Student: How can a nanobody grip a site that combines oily helical side chains with charged residues and a strand of polar backbone groups? The target is the NIF system FeS cluster assembly NifU N-terminal domain-containing protein from unclassified Elusimicrobiota.

Target sequence: METKERKIALEDAIKKYSGRLNDPTASARVKGPCGDTMEFFVNIENNKITEVRFHADGCGVTTACGAAVSFYVDGRPLSEAFFISPGLILRTLGQVPEDHKHCAILASTAFYRALADYLMKP

Starting nanobody: EVQLVESGGGLVQPGGSLRLSCAASRFTFGNAILYWVRQAPGKGLEWVSEIYSGDDSTKYPDSVKGRFTISRDNAKNTLYLQMNSLRPEDTAVYYCAAESFEAEGGELYLAEYRGQGTLVTVSS

Predicted structure:
Amino acid sequence: METKERKIALEDAIKKYSGRLNDPTASARVKGPCGDTMEFFVNIENNKITEVRFHADGCGVTTACGAAVSFYVDGRPLSEAFFISPGLILRTLGQVPEDHKHCAILASTAFYRALADYLMKP
Amino acid sequence: EVQLVESGGGLVQPGGSLRLSCAASRFTFGNAILYWVRQAPGKGLEWVSEIYSGDDSTKYPDSVKGRFTISRDNAKNTLYLQMNSLRPEDTAVYYCAAESFEAEGGELYLAEYRGQGTLVTVSS
């Protein structure tokens, strides 16, 4: 039986992953219908996500979504980063109010836009 | 504490079928990617199926697509792999594995588990 575990306090994940990267390999900014924004910055080396940061302008649920995505994809090979979905994020956080579930959609969208930014470069 | 126990392996002739089982204990399939990987003699690990517990979506590599089916039984906390039209190149140790995604008590949690494997031999 083989086991590997990673954990981080949510407030520590917010501190670790909030911010911007200077000259990132890829980034994207998305504005949701509620006015919330989510921005992801990624460094990619040898097809691996080596650094990730997010910047959220919105509610605490939006910030929690950004931190969760960052924690799950940090250090992963790029080929193994396409599992992110709003459903996975919502099940991770649990008990998200109905009127805040769009925050998970925003975070997922912004992350995939950043990956698309990278994949479309020559 | 967490245990994944595979069973159902054995010797089967080409063209035959087997159904593998993976019983999970002290682990629920709430928010997890469940999957099977195999290791043929002298080779590395190759994933052969996955299912996401949230919506039961599945993925397969081309090498097994159409022949293998992953499924689960929530009541029994068990993952299955139905293997049909088996070929000699399917000979391998098959491992049940999971990635669990959780937030509990203000913590984000990512855990990876892999069982000890069950041997499948496809031979005349």

Tutor: It has to cover nonpolar surface while finding partners for the polar groups it buries. Every structure here, and every gain, loss or neutral effect, is computed rather than measured. Numbering runs sequentially along each chain, with no antibody scheme.

Student: The first step is I33L, in the binder's CDR1. The isoleucine rests against target F83. What happens?

Tutor: Predicted binding is improved, and I33L enters the parent sequence. Leucine still touches target F83, now joined by binder Y35, while binder E99 gains contact and a hydrogen bond with target Y72. Binder N31 loses its hold on target L88, R91 and T92. Moving the side chain's branch point may let the neighbouring residues settle more comfortably around these aromatic rings.

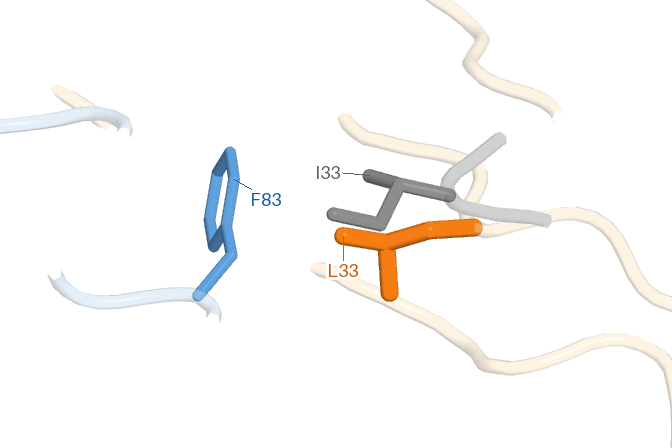
I33L beside target F83, with the old side chain gray, the new one orange and target residues blue. The close-ups each come from a single predicted structure, whose polar contacts are dashed; the discussion ignores those that don't recur across predictions.

Student: What about L33Y, replacing the leucine that now touches target F83?

Tutor: That mutation is predicted to be damaging, so leucine stays. Tyrosine leaves target F83 to touch L88 and hydrogen bond with R91. Those contacts probably fail to repay the loss of a nonpolar fit against F83.

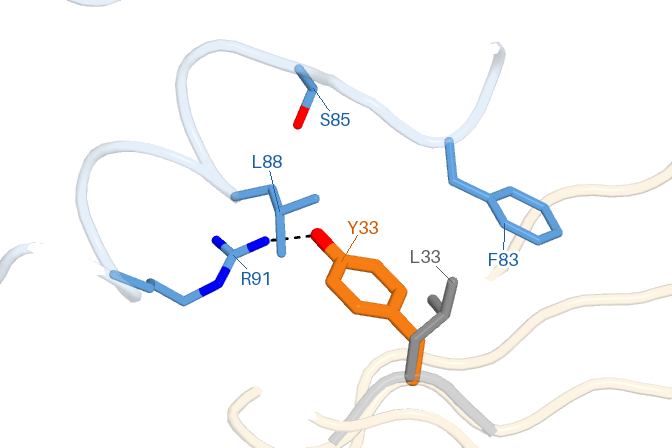
L33Y with target F83, S85, L88 and R91.

Student: In CDR2, binder Y52 lies against target R91 and hydrogen bonds to it. How does Y52W fare?

Tutor: Predicted binding is essentially unchanged, and the parent sequence keeps tyrosine. Tryptophan stays against target R91 without the hydrogen bond. Either ring can lie along an arginine, so that bond may contribute little.

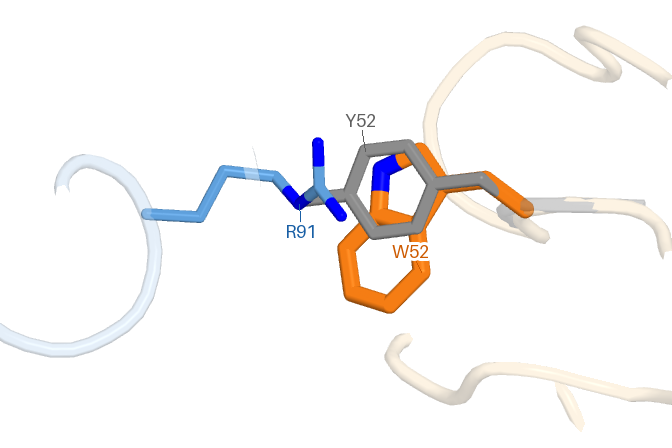
Y52W beside target R91.

Student: In CDR3, binder A103 makes a backbone hydrogen bond with the backbone of target T92. What does A103L do?

Tutor: It is predicted to be advantageous, and the parent sequence becomes I33L/A103L. The backbone bond survives, and the longer side chain reaches target L10 and L93, although binder L110 loses contact with target F71. The likely benefit is the burial of oily surface that alanine is too short to cover.

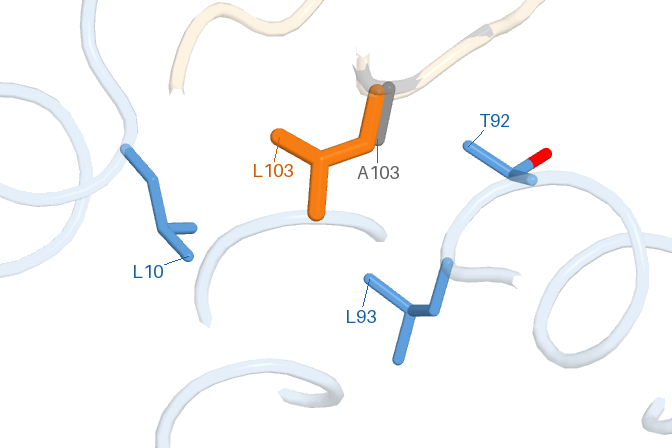
A103L with target L10, T92 and L93.

Student: In this parent sequence, binder Y52 touches target R91 without a hydrogen bond. What does Y52W give here?

Tutor: Again it is predicted to be tolerated, and it is not carried forward. Tryptophan meets the same arginine, and its larger ring apparently finds nothing more to use in either background.

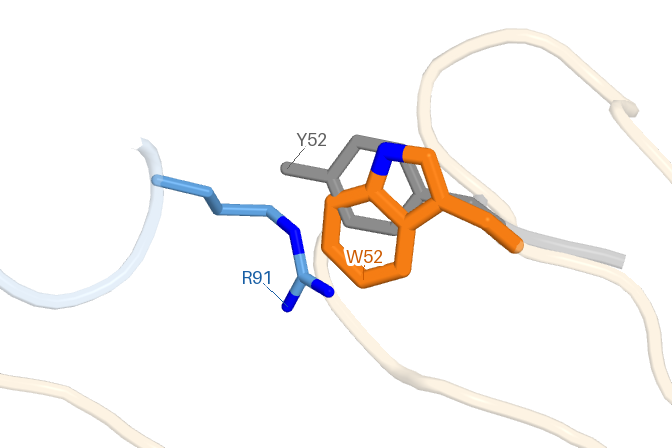
Y52W in the I33L/A103L background, beside target R91.

Student: The next step is E107V. The binder's glutamate sits against A9 on the target strand.

Tutor: This leaves predicted binding about unchanged, so glutamate remains. Valine touches target K7 instead. One modest contact seems to substitute for another, which suggests that the negative charge is dispensable here.

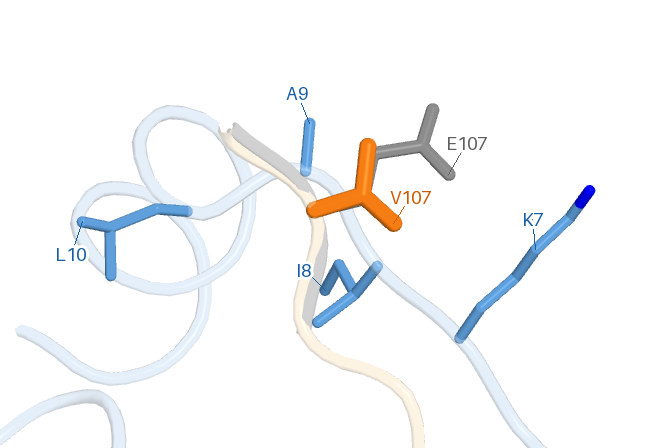
E107V with target K7, I8, A9 and L10.

Student: Binder G54, in CDR2, has no lasting contact with the target. What comes of G54D?

Tutor: The mutation is predicted to be tolerated, with no clear gain, and glycine stays. Aspartate does form a salt bridge with target R91. The cost of drawing both charges away from water may cancel their attraction.

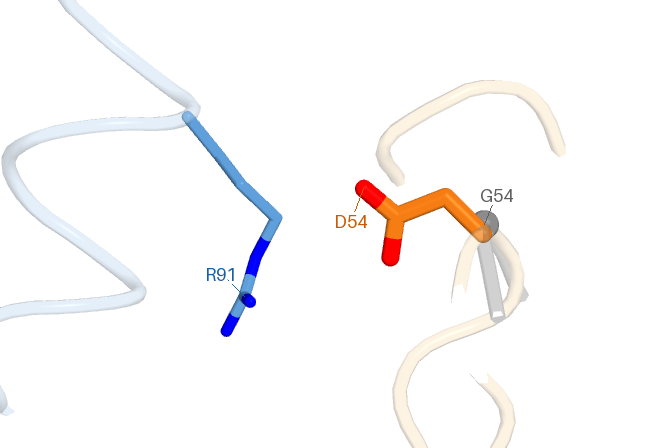
G54D beside target R91.

Student: And E102T, in CDR3, where the glutamate only grazes target T92?

Tutor: Predicted binding is effectively unchanged, as is the parent sequence. Threonine also just brushes target T92, so this side chain probably has little part in the interface.

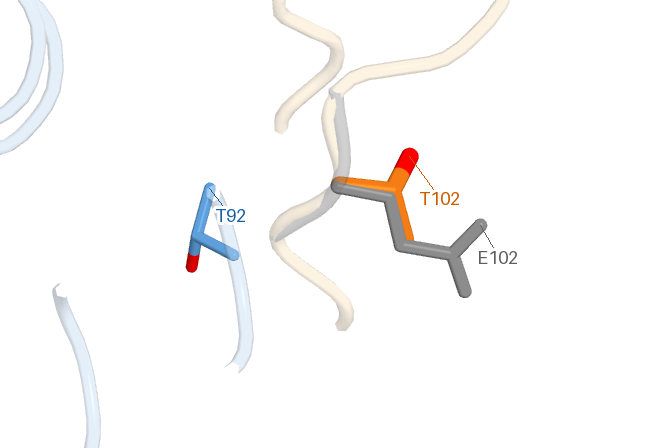
E102T near target T92.

Student: Binder G106 hydrogen bonds to target L10, backbone to backbone. What follows from G106M?

Tutor: Methionine is predicted to be tolerated, but it is not adopted. It preserves the bond and also leans against target L10. That extra contact may be offset by the cost of ordering a long side chain, or of giving up the backbone shapes that glycine allows.

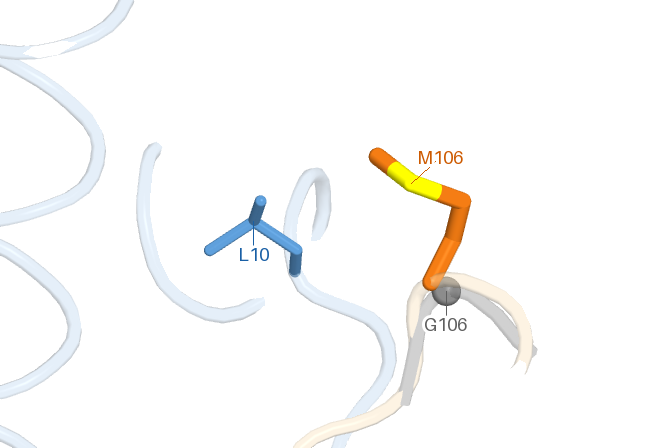
G106M beside target L10.

Student: L33Y comes up again, now with A103L present. Binder L33 is still against target F83. What is the result?

Tutor: Predicted binding is reduced, and leucine is retained. As before, tyrosine trades target F83 for contact with L88 and a hydrogen bond to R91. Seeing this in both backgrounds strengthens the inference that a compact aliphatic residue suits the position.

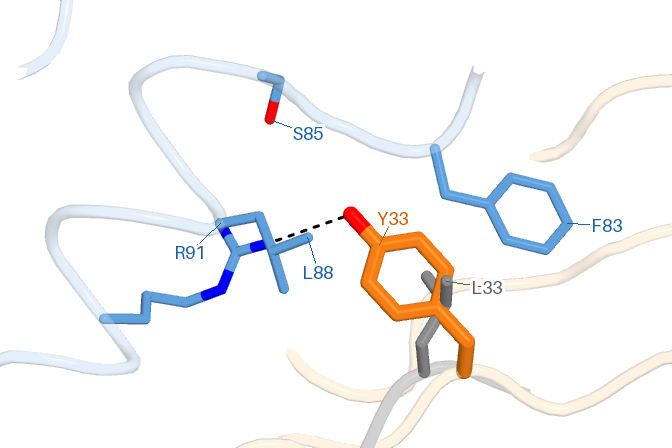
L33Y in the I33L/A103L background, with target F83, S85, L88 and R91.

Student: Binder F101, in CDR3, nestles among target A68, F71, Y72, L88 and T92, and its backbone hydrogen bonds to T92. How about F101W?

Tutor: It is predicted to be damaging, so phenylalanine stays. Tryptophan touches target Y72, F83 and L88 but loses A68, F71 and T92. Binder L33, Y35 and W47 all come away from target F83, while binder N31 regains its contacts with target L88, R91 and T92. The larger ring probably cannot sit in the same hollow and displaces its neighbours.

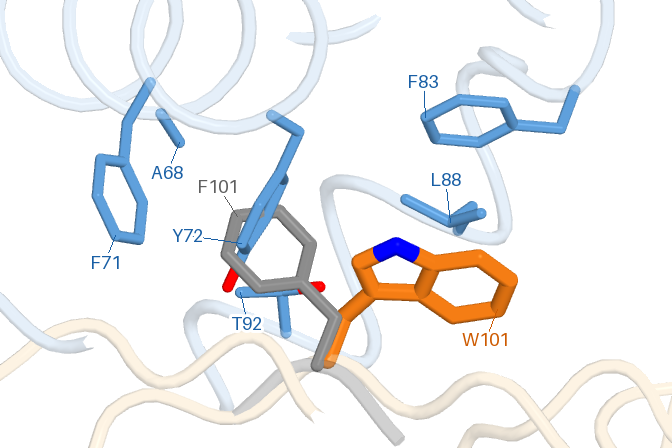
F101W among target A68, F71, Y72, F83, L88 and T92.

Student: What does L103F do? The binder's leucine touches target L10 and L93 and has that backbone bond to T92.

Tutor: Predicted binding is about unchanged, and the parent sequence keeps leucine. Phenylalanine holds those contacts and also rests on target T92. Elsewhere, binder E107 picks up target I8 and binder L110 picks up target F71 and R76, while binder L108 loses target L10. There seems to be room for a ring, but leucine may already cover the useful surface.

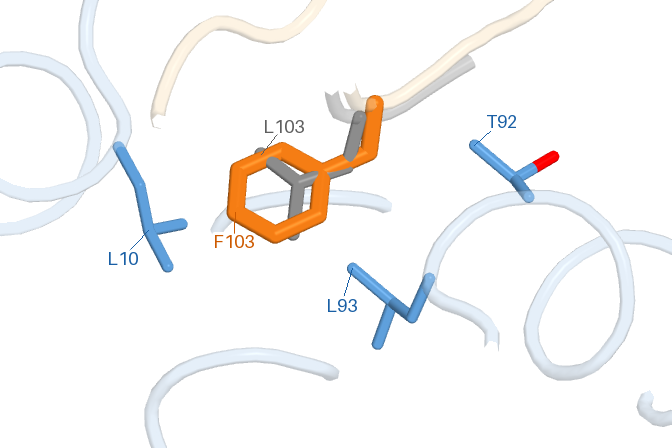
L103F with target L10, T92 and L93.

Student: Binder L108 pairs its backbone with target I8, and its side chain lies among target I8, L10, A68 and F71. What happens with L108Y?

Tutor: This step is predicted to be damaging and is not kept. The nanobody takes a different pose, with tyrosine touching target L10 and making its backbone bond there instead. Leucine appears to fill a space between strand and helices that a longer, polar-tipped ring fits poorly, though the changed pose makes a purely local explanation uncertain.

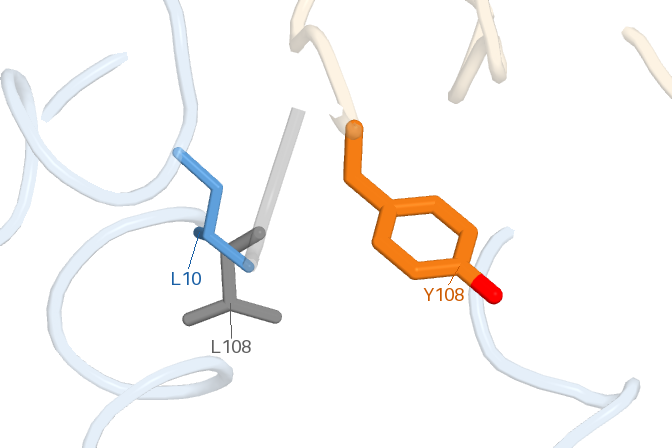
L108Y beside target L10, with the old binder laid onto the new pose.

Student: Further along CDR3, L110 bonds to the backbone of target R6 and touches target Y72. What about L110I?

Tutor: Predicted binding is reduced, so leucine remains. Isoleucine keeps both interactions and even adds target F71, so the contacts do not explain the loss.

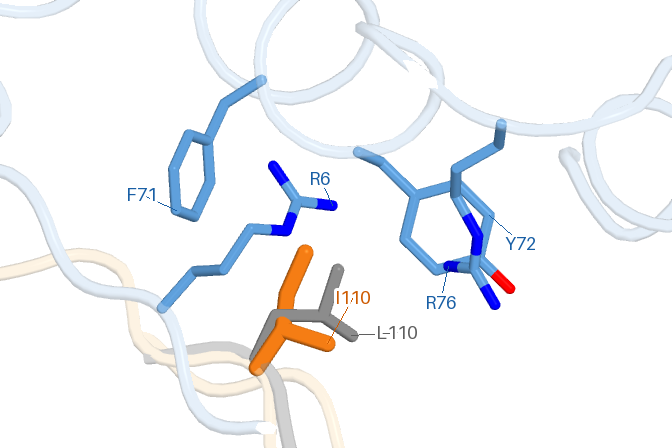
L110I with target R6, F71, Y72 and R76.

Student: Binder Y113 lies against target M1 and T3 and hydrogen bonds to target E5. How does Y113F turn out?

Tutor: Removing the hydroxyl is predicted to be tolerated, though the parent sequence retains tyrosine. Phenylalanine still covers target M1 and T3. The lost hydrogen bond is probably worth little because water can satisfy the glutamate instead.

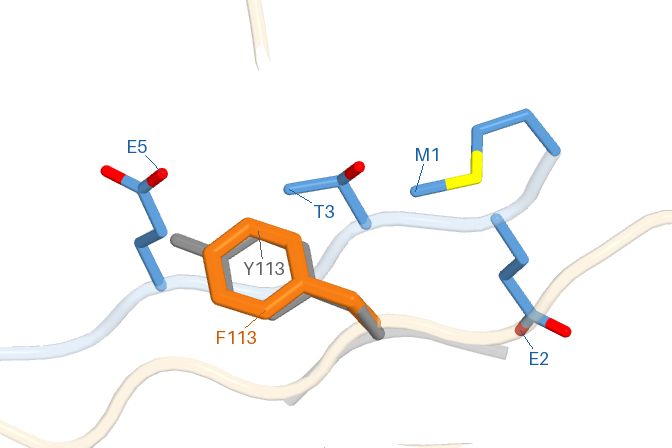
Y113F with target M1, E2, T3 and E5.

Student: Binder Y109, in CDR3, rests along target K7. What is the effect of Y109P?

Tutor: It is predicted to be severely damaging, and tyrosine stays. No reliable bound arrangement emerges, so there are no new contacts to describe. The position lies between binder L108 and L110, whose backbones pair with the target strand. Proline restricts the backbone and lacks an amide hydrogen, so it plausibly disrupts the extended shape that this pairing needs.

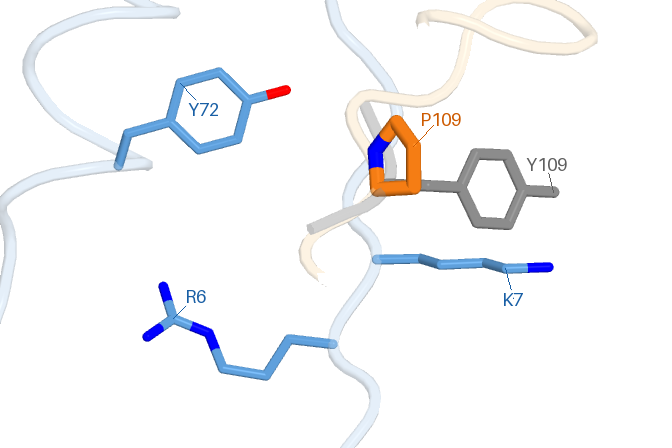
Y109P with target R6, K7 and Y72.

Student: Which design comes out best overall?

Tutor: I33L/A103L does. Its predicted binding is greatly improved over the start, and its modelled interface carries moderate confidence.

Final sequence: EVQLVESGGGLVQPGGSLRLSCAASRFTFGNALLYWVRQAPGKGLEWVSEIYSGDDSTKYPDSVKGRFTISRDNAKNTLYLQMNSLRPEDTAVYYCAAESFELEGGELYLAEYRGQGTLVTVSS

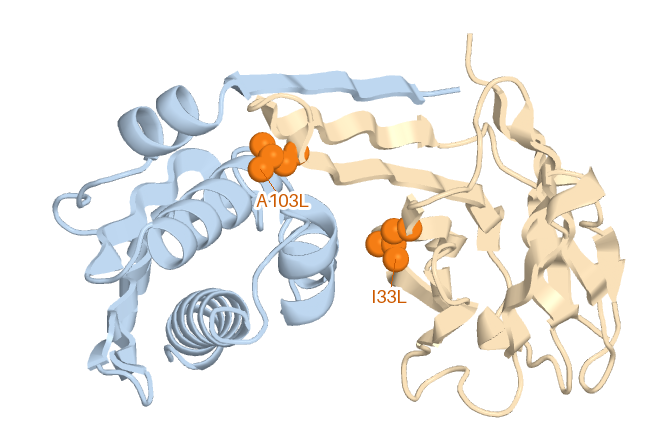
The whole final complex, with the target pale blue, the binder pale orange and the I33L/A103L side chains as orange spheres.

Student: So what does this target want from a binder?

Tutor: The predictions favor an extended CDR3 running along the target's N-terminal strand. The backbones of binder G106, L108, L110 and E112, followed by framework R114, pair with target L10, I8, R6, K4 and E2 respectively.

They also favor nonpolar side chains of particular shapes against the helices. On the binder, that means leucine at 33, joining Y35 and W47 around target F83, and phenylalanine at 101, among target A68, F71, Y72 and L88. Binder 103 does better with leucine or phenylalanine, long enough to reach target L10 and L93, and leucine is preferred at binder 108 and 110. Binder E99 and E112 form modelled salt bridges with target R76, but no step tests their worth.

The mutations at binder 52, 54, 102, 106, 107 and 113 make little predicted difference, even when they add a salt bridge or remove a hydrogen bond. What the predictions disfavor in the binder is tyrosine at 33 or 108, tryptophan at 101, isoleucine at 110 and, above all, proline at 109 within the paired strand.